# A minibinder against a Desulfurococcaceae tRNA intron endonuclease domain

## The starting design

The starting design is a 67-residue minibinder that lies along a β-strand of its target, a Desulfurococcaceae protein containing a tRNA intron endonuclease catalytic domain. Nothing here is measured in a laboratory: structures and outcomes alike are computed predictions.

Target sequence: MGEDRTYTVKIVAVEDGRILVEGDPYLFKDLRIGLKPPSTNNYILDIAEVAYIIYSGAGKVLDEMGRELSLEDVFARYSRSKYDWVKFSVFVDLRNRGRVARVGYSENVLLVEFGSRKFAVYVAEENSPLKSGDILVWVDKALMKGYEPVLALVDAHGDVTYYTLRTQKLEDLKV

Starting binder sequence: MRRLKLRILEELAEEALRRDPGARVRAFLVDGGSFTPSPENDLVIVRTGDTVIFIEFALREFSRRRR

This is the structural model for those sequences.
Amino acid sequence: MGEDRTYTVKIVAVEDGRILVEGDPYLFKDLRIGLKPPSTNNYILDIAEVAYIIYSGAGKVLDEMGRELSLEDVFARYSRSKYDWVKFSVFVDLRNRGRVARVGYSENVLLVEFGSRKFAVYVAEENSPLKSGDILVWVDKALMKGYEPVLALVDAHGDVTYYTLRTQKLEDLKV
Amino acid sequence: MRRLKLRILEELAEEALRRDPGARVRAFLVDGGSFTPSPENDLVIVRTGDTVIFIEFALREFSRRRR
Repeated sequence: MGEDRTYTVKIVAVEDGRILVEGDPYLFKDLRIGLKPPSTNNYILDIAEVAYIIYSGAGKVLDEMGRELSLEDVFARYSRSKYDWVKFSVFVDLRNRGRVARVGYSENVLLVEFGSRKFAVYVAEENSPLKSGDILVWVDKALMKGYEPVLALVDAHGDVTYYTLRTQKLEDLKV
Repeated sequence: MRRLKLRILEELAEEALRRDPGARVRAFLVDGGSFTPSPENDLVIVRTGDTVIFIEFALREFSRRRR
């Protein structure tokens, strides 16, 4: 095995829920995380992707002052959305199942592809109310973008259950 | 009225149970409001206005391996 390598990632700025980092491009390519704007050497990560670097053991994450962050520190210091912990839980669960989850187009959605199928996985906690109107928007948006809408529900133990979402007008039901 | 809307939901739930008698089915009538899903259910049927939302356990692709 030789000497183990641990990548180092440094947070350089946080803007509007986006975490700008410096780090080795091979790490981000290997983990299939982050976005690299053409005009910069920095990568843009979601908090779930930052947490995944630590969780996977592939690297360590430093704050803006160069201090190492634990997984707990990442969420305590950088979480801005009620979806952040839940999204991370689902991100990990999908990857543990061998599905390469990627950050999606909204704060509460992950994208997964396998075979010829594409899924938009919306995340939620058990015991958290869901607005029916939000689900209608989620389904419409996923379908418009060419994704099958899915709900991932995370329970108090951290277990994730997956559901397909579909809508139908009453006038089209044979009931 | 509300009773008529609930009857349609009951019929949808009964049809689902005919297709899968072991399913744990829950139905909600919400009109722009909220509901709280539970991982104990295999199918949740939600009516909001003239639209029905089906939330169905995804056994083939993402299902929890231990049920």

Binder residues V52, F54, E56 and A58, along strand 3 and just beyond it, form an antiparallel ladder of backbone hydrogen bonds with target residues Q168, R166, T164 and Y162. Past the strand, F62 occupies a hydrophobic pocket. The binder loop from G33 to N41 covers target residues around L130 and Y163, while helix 1 and strand 2 meet target L170.

Below, residues numbered up to 67 are the binder's, and higher numbers are the target's. Each variant is built on, and compared with, the baseline, meaning the best design up to that point.

## The C-terminal loop and the paired strand

The first variant combines P39Y, E56Y and F62K. P39 rests on E126 and L153, E56 pairs with T164, and F62 sits among L94, V112, F119, V150 and Y162. The predicted affinity trails that of the baseline by a wide margin, and no reliable pose emerges. Placing charged lysine in a nonpolar pocket is a plausible cause, though either tyrosine may contribute.

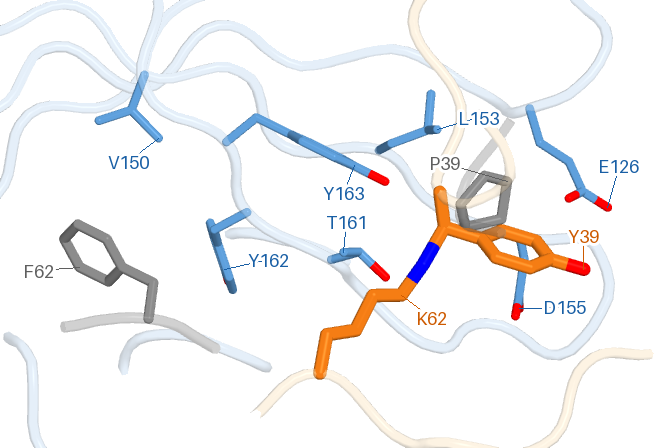
F62K and P39Y near target V150, L153 and Y162, laid onto the baseline pose, with old side chains gray, new ones orange and target residues blue. Only one of the repeated predictions is pictured each time, with dashes for its possible hydrogen bonds; some don't hold up in repeat predictions, and the text doesn't count them.

F62Y alone adds a hydroxyl to the pocket residue, whose backbone also hydrogen-bonds to R97. The mutant should bind about as the baseline does, and it is not kept. Y62 touches F114, F119 and Y162 but gives up L94, V112, V150 and the R97 bond, while the P39 backbone gains a bond to Y163. The pocket seems to accept a second aromatic ring in a shifted position.

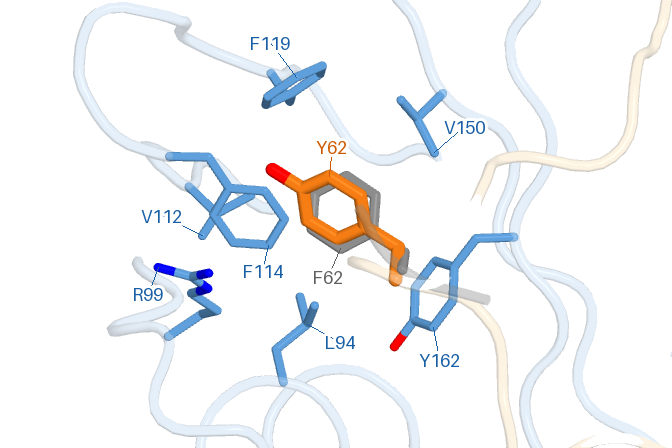
F62Y with target L94, F114, F119 and Y162.

I53N and F62A alter the same pocket residue along with I53, which lies against S132, I135 and L136. Together they are predicted to render the binder far less potent at binding, and its placement becomes uncertain. Alanine would leave the pocket largely empty and asparagine would put a polar group against nonpolar ones, so either could be responsible.

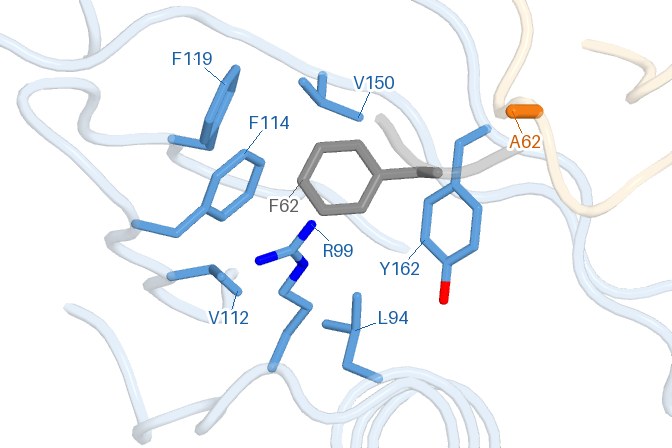
F62A near target L94, F119 and Y162, laid onto the baseline pose.

The next variant carries E11Q, F35D and V52Q. E11 grazes V175, F35 nestles against L130, S132 and I135, and V52 contacts L170 and L173. In the modelled complex, this variant binds far less favorably than the baseline and has no well-defined position. Two hydrophobic contacts turn polar at once, which probably matters more than the edit at E11.

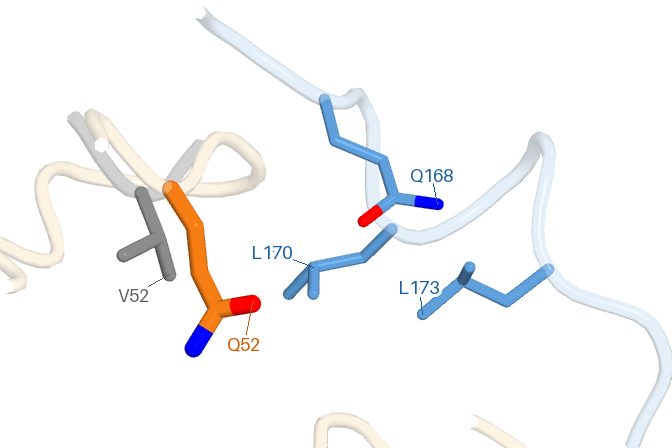
V52Q with target Q168, L170 and L173.

I8A, F54Q and I55P replace residues that lean, respectively, on L170, on R166, and on Y163 and L165. The expected affinity falls far below the baseline's, with no dependable pose to inspect. Proline lacks an amide hydrogen and fits poorly within a β-strand, so it may distort the pairing, although the other edits also remove nonpolar surface.

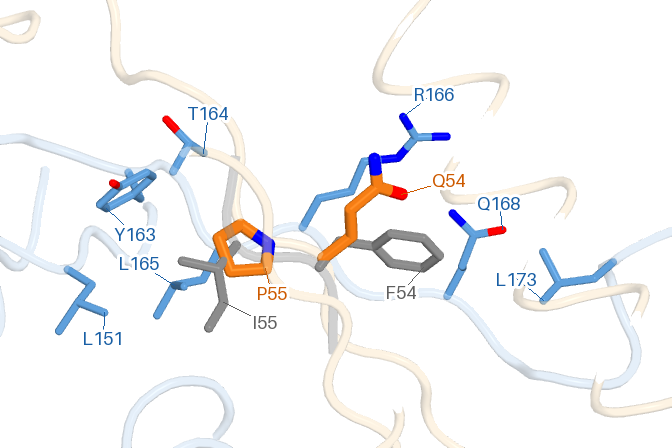
F54Q and I55P with target Y163, L165 and R166.

G49D, F54T and E56S change a glycine that brushes L170 and the two strand residues paired with R166 and T164. The mutant is expected to bind much less avidly than the baseline. Both backbone pairings survive, and S56 adds a side-chain bond to T164. However, T54 no longer lies on R166, and T48 loses its hold on S132. Backbone pairing alone appears insufficient, and the aromatic cover over R166 may matter.

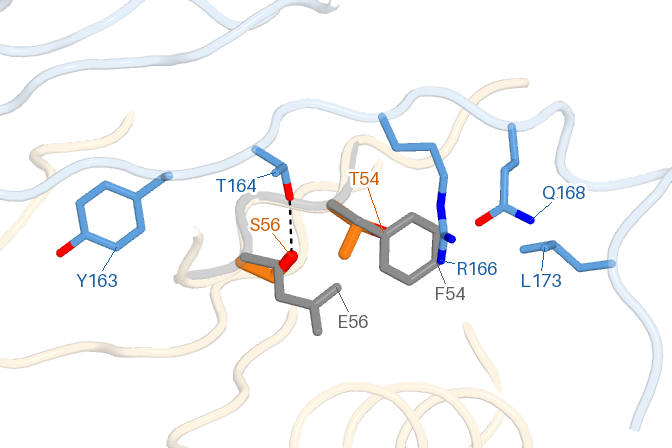
E56S and F54T with target T164 and R166.

## The loops and their neighbors

L12A, S38G and R64T involve light contacts, L12 with L173 and R64 with R97, and a hydrogen bond from the S38 backbone to Y163. These edits render the binder far less potent in the prediction, which cannot settle on a pose. The old contacts do not explain so large a loss. A more flexible loop or a loosened binder core is possible.

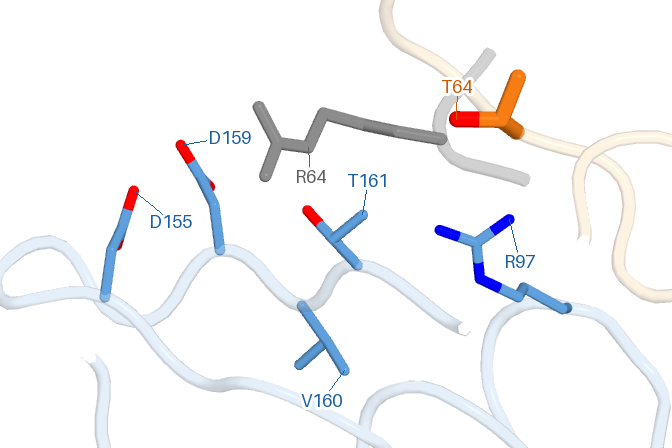
R64T with target R97, D159 and T161.

D42Y, V52I and R64M enlarge V52, which touches L170 and L173, and replace two charged residues at the fringes of Y163 and R97. The modelled variant binds far less favorably than the baseline. I52 keeps L170 but loses L173, Y42 finds no lasting partner, and F57 comes off Y163. New contacts, M64 against R97 and an E56 salt bridge with R166, evidently do not compensate. No single edit can be blamed.

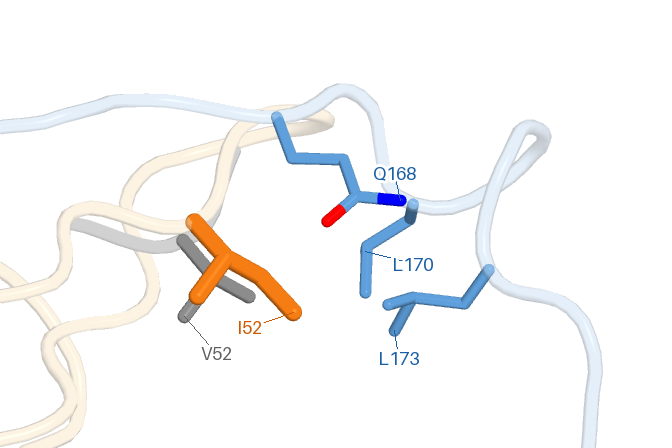
V52I with target Q168, L170 and L173.

F35I and D42M replace the ring on the L130, S132 and I135 patch and the aspartate that skims Y163. The predicted affinity trails the baseline's badly, and the binder cannot be placed with confidence. A β-branched side chain may fit this patch less well than a ring. Alternatively, D42 may help shape the loop, since both variants that replace it fare poorly.

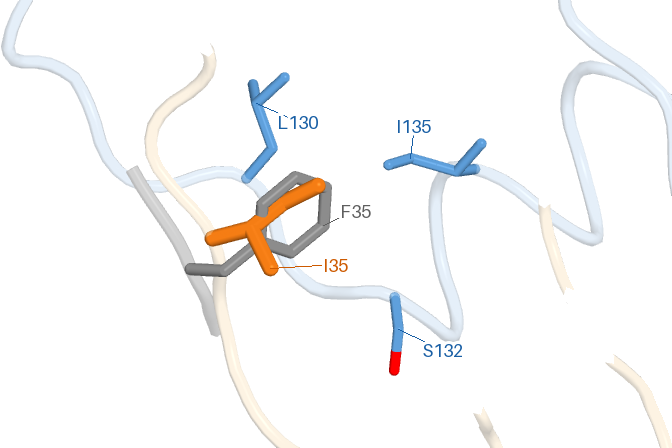
F35I with target L130, S132 and I135.

T36V swaps a hydroxyl for a methyl group on a loop residue touching N127. The mutant should bind much as the baseline does, so the starting design stays in place. V36 retains N127 and reaches P129, and the P39 backbone bonds to Y163. The threonine hydroxyl seems dispensable here.

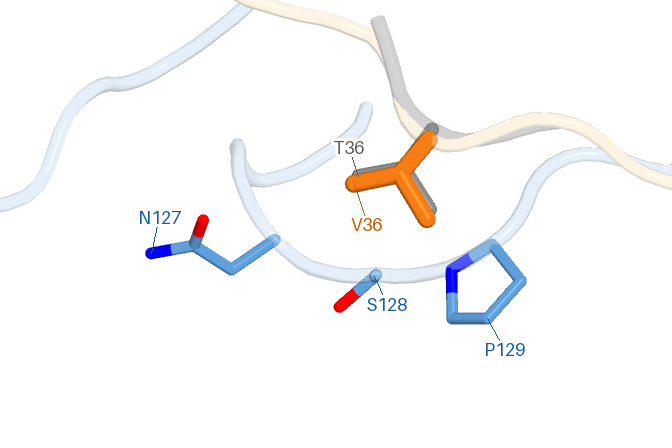
T36V with target N127, S128 and P129.

E15R, S38R and N41D come next. E15, in helix 1, has no regular target partner, while S38 and N41 bond to Y163 through their backbones. The edits are predicted to render the binder more potent, and this variant becomes the baseline. R15 hydrogen-bonds to the K174 backbone, R38 and D41 preserve the Y163 bonds, and P39 adds another, though D50 loses its salt bridge with K169. Arginine's long reach may help secure the target's C-terminal tail, but the gain belongs to the three edits together.

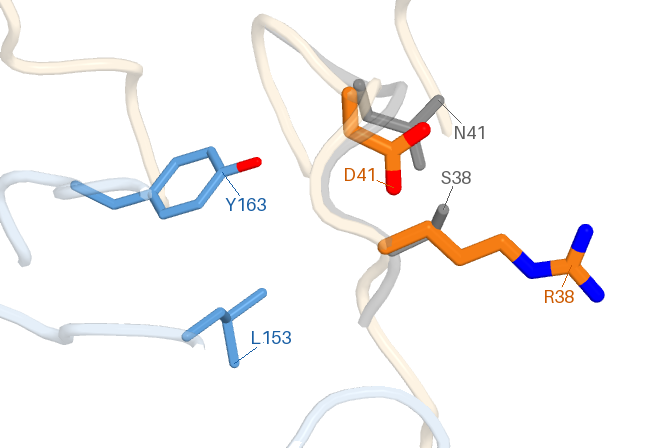
S38R and N41D with target L153 and Y163.

## Helix 1, the strands and the L130 patch

L4R and F57R introduce arginine at a helix position with no consistent target contact and at a strand position lying on T161 and Y163. The modelled variant binds more favorably than the baseline, and both edits are carried forward. R4 remains free of the target, R57 keeps both neighbors, and E61 settles against F114. Arginine's aliphatic stem can evidently stand in for the ring, and its charge may suit nearby acidic residues such as D155. The contacts alone do not account for the gain.

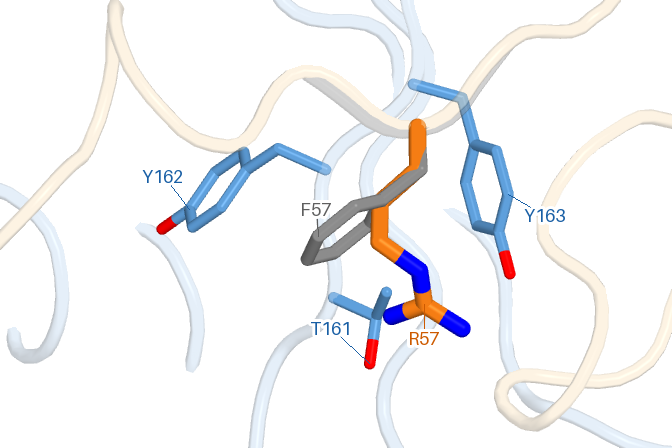
F57R with target T161, Y162 and Y163.

R15W and F35L replace the arginine bonded to the K174 backbone and the ring on the L130 patch. The predicted affinity trails that of the baseline, which is retained. W15 makes no stable contact. L35 keeps its backbone bond with L130 and still touches S132, but loses side-chain contact with L130 and I135, while P37 slips off L153. Either the missing hydrogen bond or the thinner packing could explain the decline.

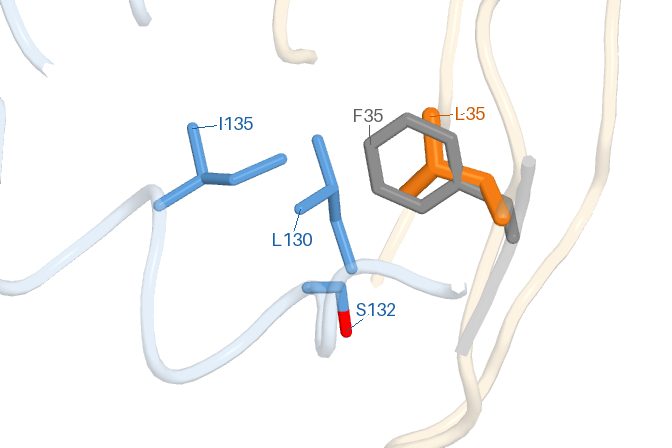
F35L with target L130, S132 and I135.

E11K and I55A reverse a charge that now rests on V175 and shorten a strand residue touching Y163 and L165. The mutant should bind about as avidly as the baseline and is not adopted. K11 still meets V175, and A55 keeps Y163 while losing L165. Unless the edits offset each other, neither the sign of this charge nor the L165 contact appears important.

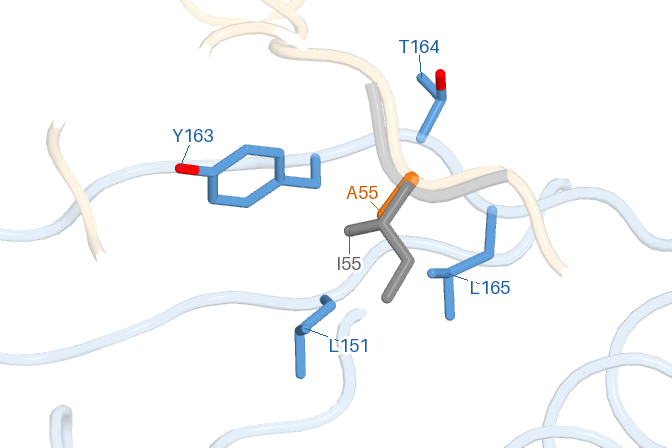
I55A with target Y163 and L165.

T51V makes a strand residue next to T167 fully nonpolar. It is predicted to render the binder neither more nor less potent, leaving the baseline unchanged. V51 touches T167 as threonine does, which suggests that their shared β-branched shape is enough.

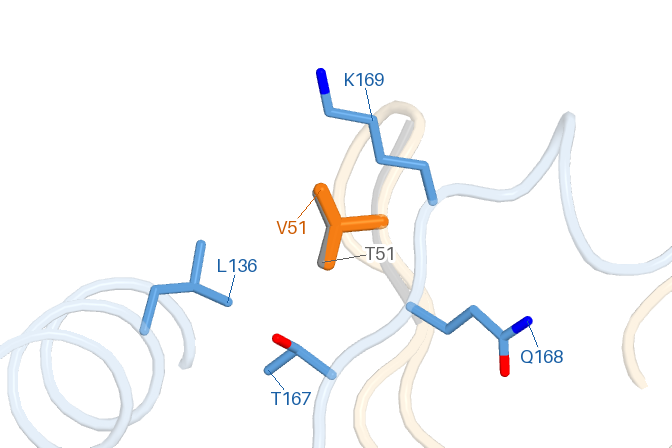
T51V with target L136 and T167.

R47I changes a strand 2 residue that lies against L170. In the computed complex, the variant binds more favorably than the baseline and replaces it. I47 stays on L170, K5 joins it there, and D50 closes against K169, while I53 loses contact with S132. Because the edit stands alone, the gain can be assigned to it. Isoleucine probably offers the leucine a better nonpolar partner, and it removes a positive charge from the vicinity of K169.

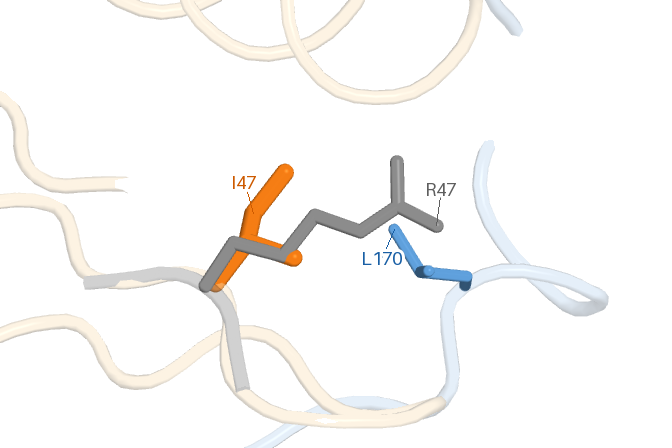
R47I with target L170.

F35Q, T48S and E56Y alter the ring on the L130 patch, a threonine that bonds to S132 and touches L136, and the glutamate paired with T164. The predicted affinity is far below the baseline's, and the edits are dropped. Q35 touches K131, S132 and I135, but its side chain leaves L130. S48 keeps only its hydrogen bond, and Y56 leans on R166. The loop gains bonds from S34 and T36 to the target backbone, yet G33 loses its bonds to S132. This rearrangement and the reduced nonpolar packing may both be costly.

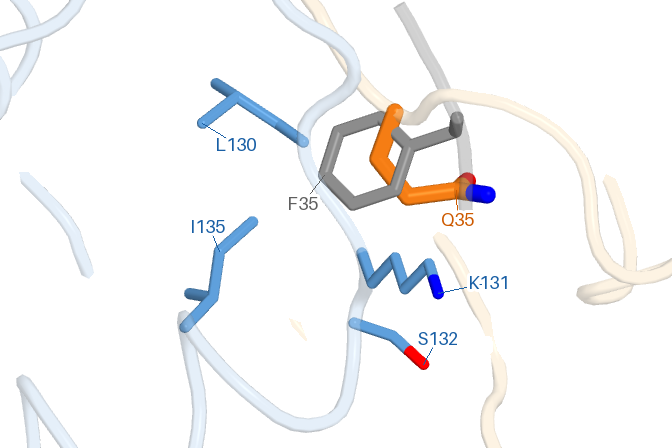
F35Q with target L130, K131, S132 and I135.

## The final complex

The best design carries L4R, E15R, S38R, N41D, R47I and F57R. It is predicted to bind far better than the starting design, with a confidently modelled interface.

Final binder sequence: MRRRKLRILEELAERALRRDPGARVRAFLVDGGSFTPRPEDDLVIVITGDTVIFIERALREFSRRRR

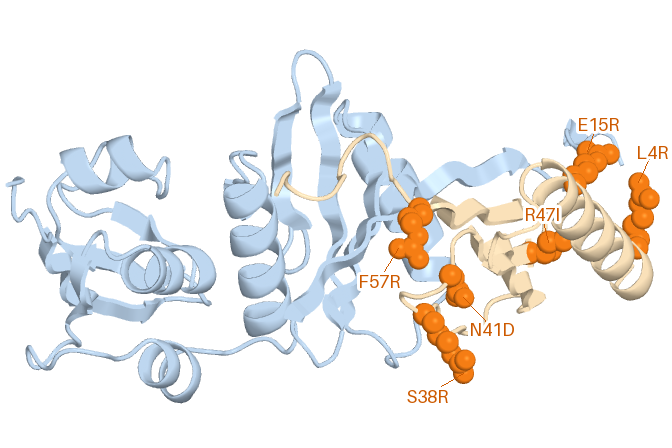
The whole final complex, with the target pale blue, the binder pale orange and side chains that differ from the start as orange spheres.

## What the target wants

The predictions favor a binder strand paired with target Y162 through Q168 and supported by nonpolar side chains: V52 against L170 and L173, I53 against I135 and L136, and F54 over R166. They favor an aromatic ring at position 62, where tyrosine also serves, and phenylalanine at 35 on the L130 patch. Every replacement at 35, 52, 53 and 54 accompanies a predicted loss, though always alongside other edits.

The clearest single preference is isoleucine over arginine at 47, beside L170. Arginines at 4, 15, 38 and 57 and aspartate at 41 are favored as parts of combinations, with R15 reaching the K174 backbone and the loop backbone holding Y163. Positions 36 and 51 accept threonine or valine, and alanine at 55 is tolerated together with lysine at 11.

The predictions argue against charged or polar groups on the hydrophobic patches, an emptied pocket at 62 and proline in the paired strand. They also counsel caution in replacing D42, E56 or R64, or in disturbing the bonds from G33 and T48 to target S132.